Designing a minibinder for an integrase zinc-binding domain-containing protein from Paragonimus skrjabini miyazakii

Target sequence: MEKLEEQIRNGWPDNARQVSEIIRPYFKVRDELTIDSGLVFRGERLVIPRAARKLTMQEVHRSHLGVGSCTRCAKNTVYWPGMTSHIKGFVSTCTVCKQYKTRQPNELLRNEHHPQMIASM

Starting binder sequence: NNEEEEEEADESDRLYVRLWRRALRRAEEELEEEEEEEDGEGSAERRLSRLMRGAARLLRELMRALR

Predicted starting complex, target first:
């Protein structure tokens, strides 16, 4: 976060290769970045440092909303490079959501060659 | 020495995480107060949106207090 703030205050070069690799993912949105009270914002979206991204994704998905709702809410309030993909990955690996979101077609149950779970029903 | 400056980058990140967690918790408490006034859940998406906006506002306030 400190290097990004320094880059914003000092300005940006014409070429992304002239910034450090840690800051380079922010180059494409450089014109939207501001500093307020020691925090970086992209427009009105709070820029989240790497250390806080997992916590943020956990909070966004706490109520087990679908990918669309989670990304929509996050996009309105926070930002980091690759955020949408990270949130989609986080939601997609949630086993609770897979159980509830998977509307098991009868095909899947009939195509089980070893229907041990069906036997218990 | 007394602030462990060689770990300041890690401590900066840890401070950010602590303040962000506090802001999220406080924002949730504010929503619980509002839910007592609201009928039903309404949209869970609306609640999440308010949580995230409230947390960002509260983090800004926390940072201003530290300045």
């Amino acid at each position: 976060m400190e290097k990004l703030e320094e880059q914003i205050r000092n300005g940006w070069p014409d070429n992304a290769r002239q910034v450090s690799e840690i800051i380079r993912p922010y180059f494409k949105v450089r014109d939207e970045l501001t500093i307020d009270s020691g925090l970086v914002f992209r427009g009105e979206r709070l820029v989240i440092p790497r250390a806080a991204r997992k916590l943020t994704m956990q909070e966004v998905h706490r109520s087990h909303l679908g990918v669309g709702s989670c990304t929509r809410c996050a996009k309105n309030t926070v930002y980091w490079p690759g955020m949408t993909s990270h949130i989609k990955g986080f939601v997609s690996t949630c086993t609770v959501c897979k159980q509830y979101k998977t509307r098991q077609p009868n095909e899947l149950l009939r195509n089980e060659h070893h229907p041990q779970m069906i036997a218990s029903m | 020495n007394n602030e462990e400056e060689e770990e300041e980058a890690d401590e900066s990140d840890r401070l950010y995480v602590r303040l962000w967690r506090r802001a999220l918790r406080r924002a949730e408490e504010e929503l619980e107060e509002e839910e007592e006034e609201e009928d039903g859940e309404g949209s869970a998406e609306r609640r999440l949106s308010r949580l995230m906006r409230g947390a960002a506002r509260l983090l800004r306030e926390l940072m201003r207090a530290l300045r």

All structures and binding effects described here are computed, and none has been measured.

Trial 1. The starting binder is the first reference, the best design so far. What do R21A in helix 1 and E45H and M63R in helix 2 do to it?

Result: Predicted binding is reduced. A21 hardly reaches target L55, which the arginine lay against. H45 keeps contact with target C73 but gives up the glutamate's hydrogen bond to target S69 and salt bridge with target R72. R63 adds a hydrogen bond to the backbone of target G38, apparently too little to compensate.

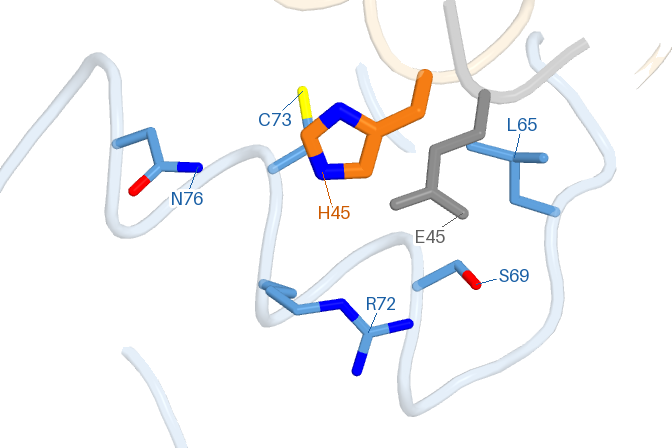
E45H near target S69, R72 and C73, with the old side chain gray, the new one orange and target residues blue. In every panel, a dashed line is a polar contact in that particular model; only those that persist from model to model count as bonds in the text.

Trial 2. How does the starting binder respond to R21K, M52E and R60M?

Result: The variant scores far below the reference and cannot be placed reliably on the target. In the reference, M52 of helix 2 rests on target V60 and T77, and R60 pairs with target D36. Putting a charge on a largely nonpolar patch and removing a salt bridge could both be costly.

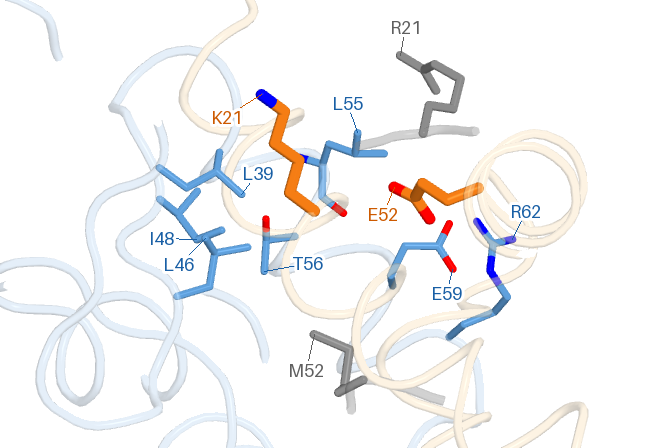
M52E and R21K laid onto the earlier design's pose, with target L46, L55, T56 and E59.

Trial 3. What follows from S12T in helix 1 with R60K and M63W in helix 2?

Result: Predicted binding is improved, and this variant becomes the reference. T12 hydrogen-bonds to target E2, which serine only grazed. K60 preserves the salt bridge with target D36 and adds contact with target S37 and L39. W63 covers target G38 and L39 and hydrogen-bonds to that glycine's backbone. Any of these gains may help offset the loss of binder R64's salt bridge with target D36.

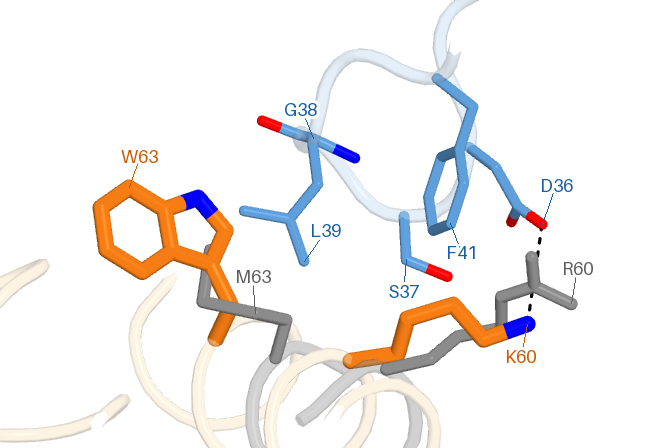
R60K and M63W beside target D36, S37, G38, L39 and F41.

Trial 4. With T12, K60 and W63 carried forward, what is the effect of T12I, Y16W and E45S?

Result: Predicted binding is essentially unchanged. I12 loses the hydrogen bond to target E2, and S45 loses the bonds to target S69 and R72. In helix 1, W16 trades tyrosine's hydrogen bond to the backbone of target V47 for contact with target L46 and I48. The added nonpolar contact may balance the polar losses.

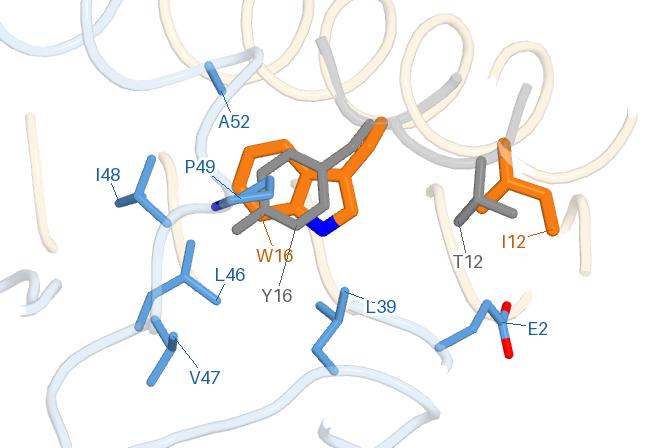
Y16W and T12I with target E2, L46, V47, I48 and P49.

Trial 5. How do T12R, R25A and L59V compare with the reference?

Result: Together they are predicted to diminish binding, even though R12 gains a salt bridge with target E5. Position 25 has no lasting target contact either way. In helix 2, the shorter V59 scarcely reaches target L39 and L46, so weaker hydrophobic packing is a plausible cause.

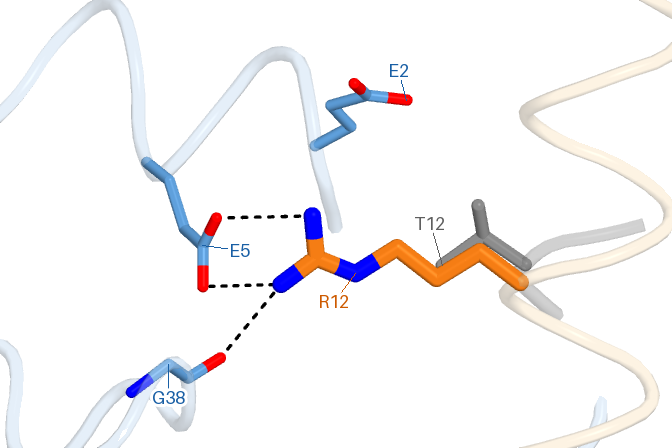
T12R near target E2, E5 and G38.

Trial 6. What happens with A44E, S49D and M52L, all in helix 2?

Result: The variant scores level with the reference. E44 stays at the fringe, near target L65, while D49 gains a hydrogen bond to target N76. L52 keeps contact with target T77 but not target V60. Leucine appears to be an acceptable nonpolar substitute in this combination.

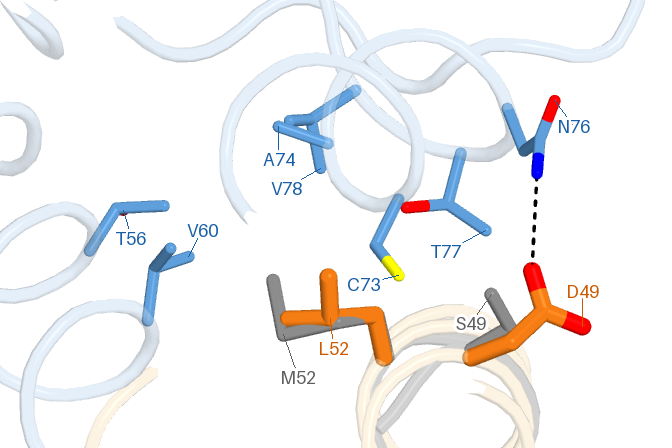
M52L and S49D with target V60, C73, N76 and T77.

Trial 7. How does the binder fare with D13T and R21L in helix 1 and A56M in helix 2?

Result: The set is computed to be strongly unfavorable, and the binder shifts on the target. T13 contacts target M1 instead of A51, and M56 contacts target T77 instead of L46. L21 still meets target L55, but binder W20 and L24 no longer do. A long side chain in alanine's place may be displacing the helices.

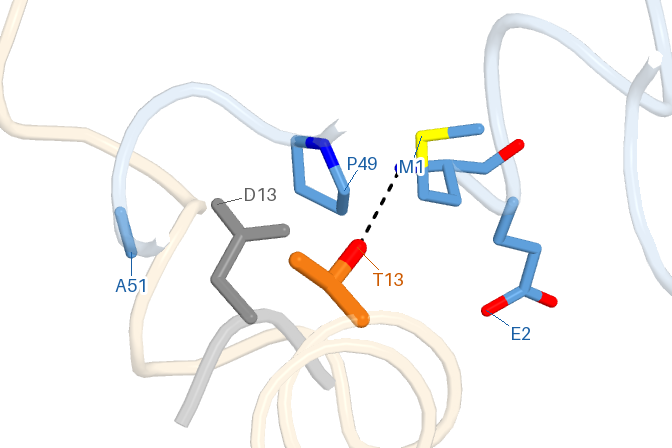
D13T near target M1, E2, P49 and A51.

Trial 8. What about R21G, L24M and A56E?

Result: This variant scores below the reference. M24 retains leucine's contacts with target L55 and E59, but G21 and binder W20 largely lose touch with target L55. Glycine also tends to destabilize helices. E56 brings a charge against hydrophobic target L46, another possible penalty.

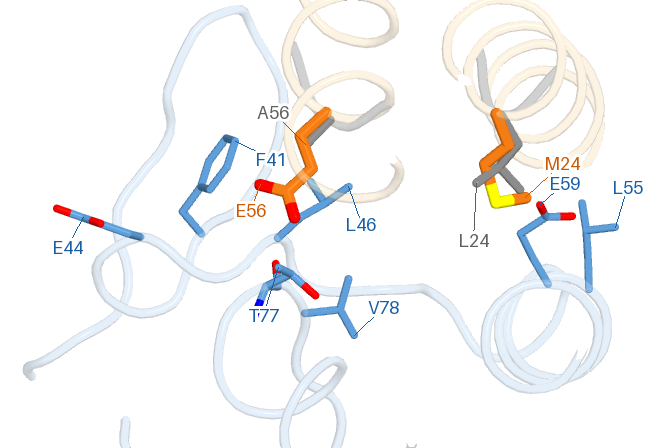
A56E and L24M with target L46, L55, E59 and T77.

Trial 9. What is the effect of R21E, K60L and W63F?

Result: Predicted binding is reduced. E21 still lies against target L55. L60 cannot form lysine's salt bridge with target D36, although binder R64 regains one. F63 stays on target L39 but lacks the ring NH that could bond to the backbone of target G38. These lost polar interactions may contribute.

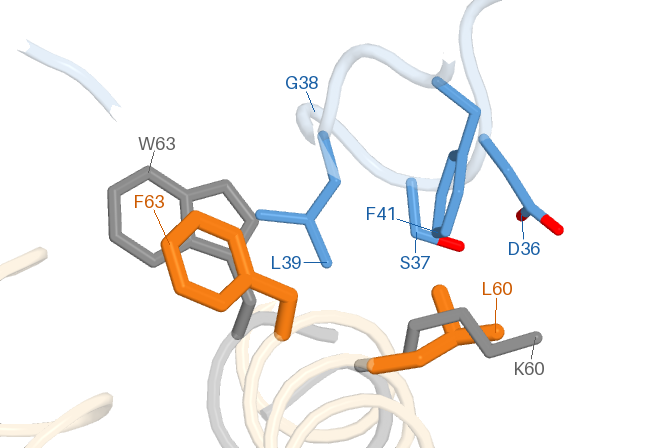
K60L and W63F beside target D36, G38, L39 and F41.

Trial 10. How do the beta-branched substitutions L24V, A56V and L59T perform?

Result: They are computed to be unfavorable. V24 loses target L55 and T59 loses target L39, while V56 adds contact with target F41 and T77. Shortening both leucines probably costs hydrophobic packing, and branching close to the backbone suits helices poorly.

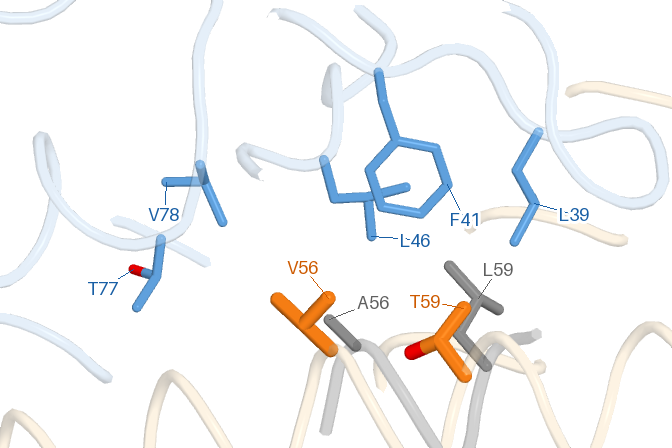
A56V and L59T with target L39, F41, L46 and T77.

Trial 11. What do L48A, L59V and R64K do in helix 2?

Result: The combination is predicted to diminish binding. A48 falls short of target V60 and C73, where leucine rested, and V59 again withdraws from target L39 and L46. K64 touches target S37 without arginine's hydrogen bond. Reduced nonpolar contact along this helix is a likely explanation.

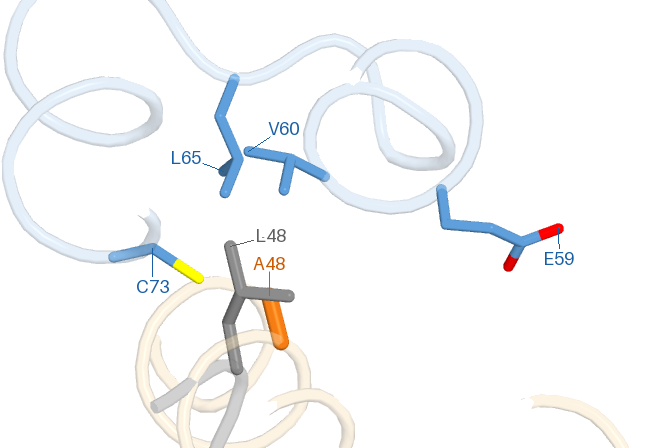
L48A near target V60, L65 and C73.

Trial 12. How does the reference respond to E28D in helix 1 with L51F and L59M in helix 2?

Result: Predicted binding is about the same. D28 keeps the salt bridge with target R62 and no longer sits close to the like charge of target E59, which F51 now touches. M59 reaches both target L39 and L46, suggesting that methionine can stand in for leucine here.

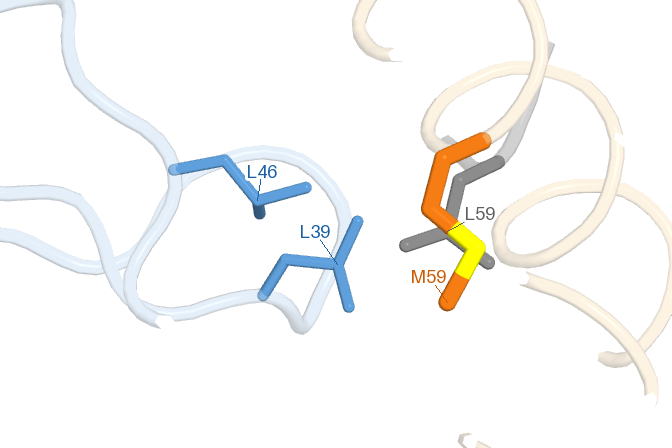
L59M beside target L39 and L46.

Trial 13. What follows from M52E, R53Y and L59F in helix 2?

Result: Predicted binding is greatly reduced, and the model finds no dependable placement. The mutations replace an arginine that bonded to the backbone of target N76, enlarge position 59 and again charge position 52. Since trial 2 shares both M52E and this outcome, glutamate near target V60 is a suspect, though it is never tested alone.

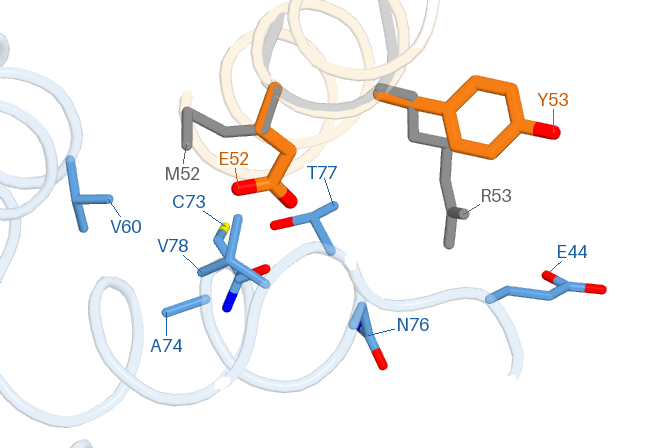
M52E and R53Y laid onto the earlier design's pose, with target V60, N76 and T77.

Trial 14. How do A56Y, L59M and W63L fare?

Result: The variant scores far below the reference. Y56 spreads over target F41, E44, L46 and T77, but M59 now misses target L46, and binder W20 loses target L55. L63 lacks the hydrogen bond to target G38. Because L59M is tolerated in trial 12, the bulky tyrosine may be crowding its neighbors, though W63L could share responsibility.

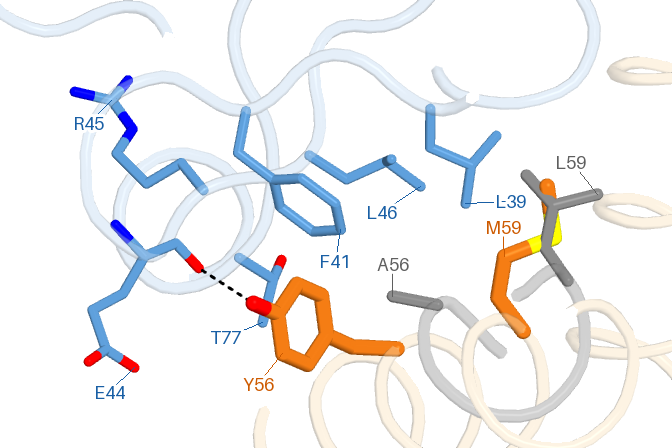
A56Y and L59M with target L39, F41, E44, L46 and T77.

Trial 15. What is the effect of Y16I, R25E and K60Y?

Result: The set is computed to be unfavorable. I16 touches target M1 and P49 but loses target L39, A52 and the hydrogen bond to target V47. Y60 replaces the salt bridge to target D36 with a hydrogen bond, and E25 stays clear of the target. Losing the ring at 16 or the charge at 60 could explain the drop.

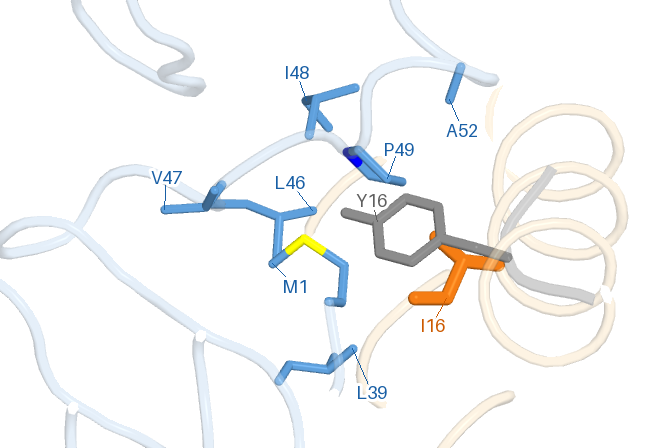
Y16I near target M1, L39, V47, P49 and A52.

Trial 16. What happens with D13E, Y16F and W63M?

Result: Predicted binding is effectively unchanged. E13 adds a hydrogen bond to the backbone of target A51, while M63 gives up the one to target G38. F16, like tryptophan earlier, adds contact with target L46 and I48. The tyrosine hydroxyl therefore seems dispensable when an aromatic ring remains.

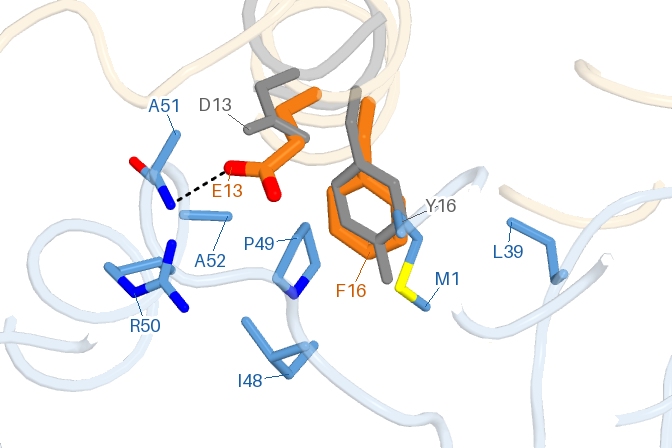
Y16F and D13E with target L39, I48, P49, A51 and A52.

Trial 17. How do Y16F, G40I in the loop and S49L in helix 2 compare with the reference?

Result: They are predicted to boost binding, and the variant becomes the reference. F16 again nestles among target L39, L46, I48, P49 and A52. L49 lies against target C73 and N76, whereas serine only brushed the surface. I40 makes no lasting contact, so the interface does not explain any effect it has. Broader nonpolar packing is a plausible reason for the gain, but no single mutation can be credited.

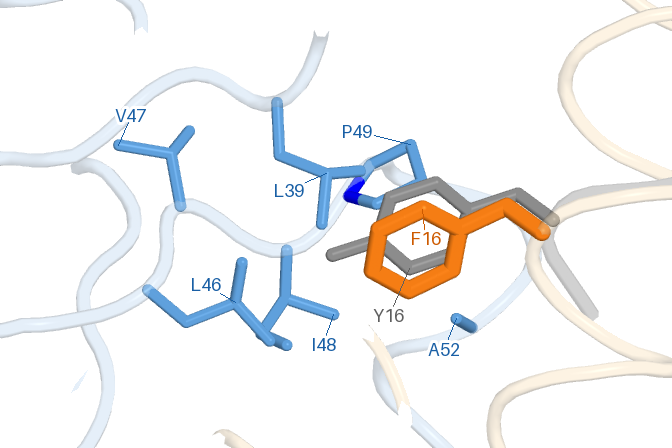
Y16F among target L39, L46, V47, I48, P49 and A52.

The trial 17 variant is the best overall. It carries S12T, Y16F, G40I, S49L, R60K and M63W, scores above the starting binder and has a confidently predicted interface.

Final binder sequence: NNEEEEEEADETDRLFVRLWRRALRRAEEELEEEEEEEDIEGSAERRLLRLMRGAARLLKELWRALR

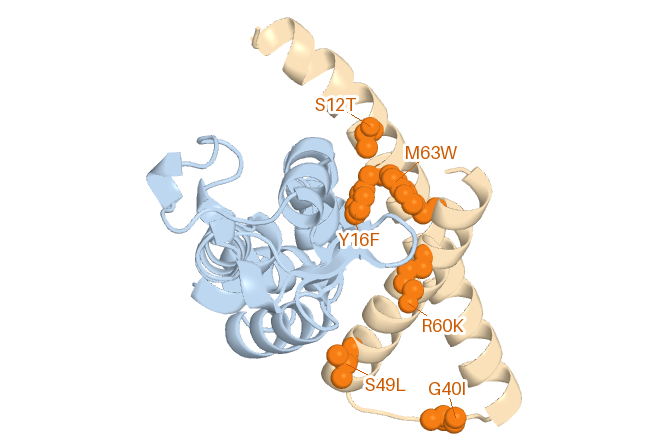
The whole final complex, with the target pale blue, the binder pale orange and side chains that differ from the start as orange spheres.

The predictions favor a hydrophobic face spanning both binder helices. In helix 1, they favor an aromatic ring at 16 near target L39, I48 and P49, with R21 and L24 retained against target L55. Binder W20, never mutated, sits centrally against target L46, I48, L55 and V78. In helix 2, they favor leucines at 48 and 49 near target C73, methionine or leucine at 52 against target T77, a small alanine at 56, and leucine or possibly methionine at 59 against target L39 and L46.

Around that face, the favored design has a positive side chain at 60 for target D36, tryptophan at 63 over target G38 and L39, and threonine at 12 for target E2. Its E28 and E45 pair with target R62 and R72, although the latter pairing appears negotiable.

The predictions disfavor glutamate at 52, anything tried that is larger than alanine at 56, shorter side chains at 24, 48 or 59, and loss of the charge at 60. Each of these preferences is inferred from mutations made in combination.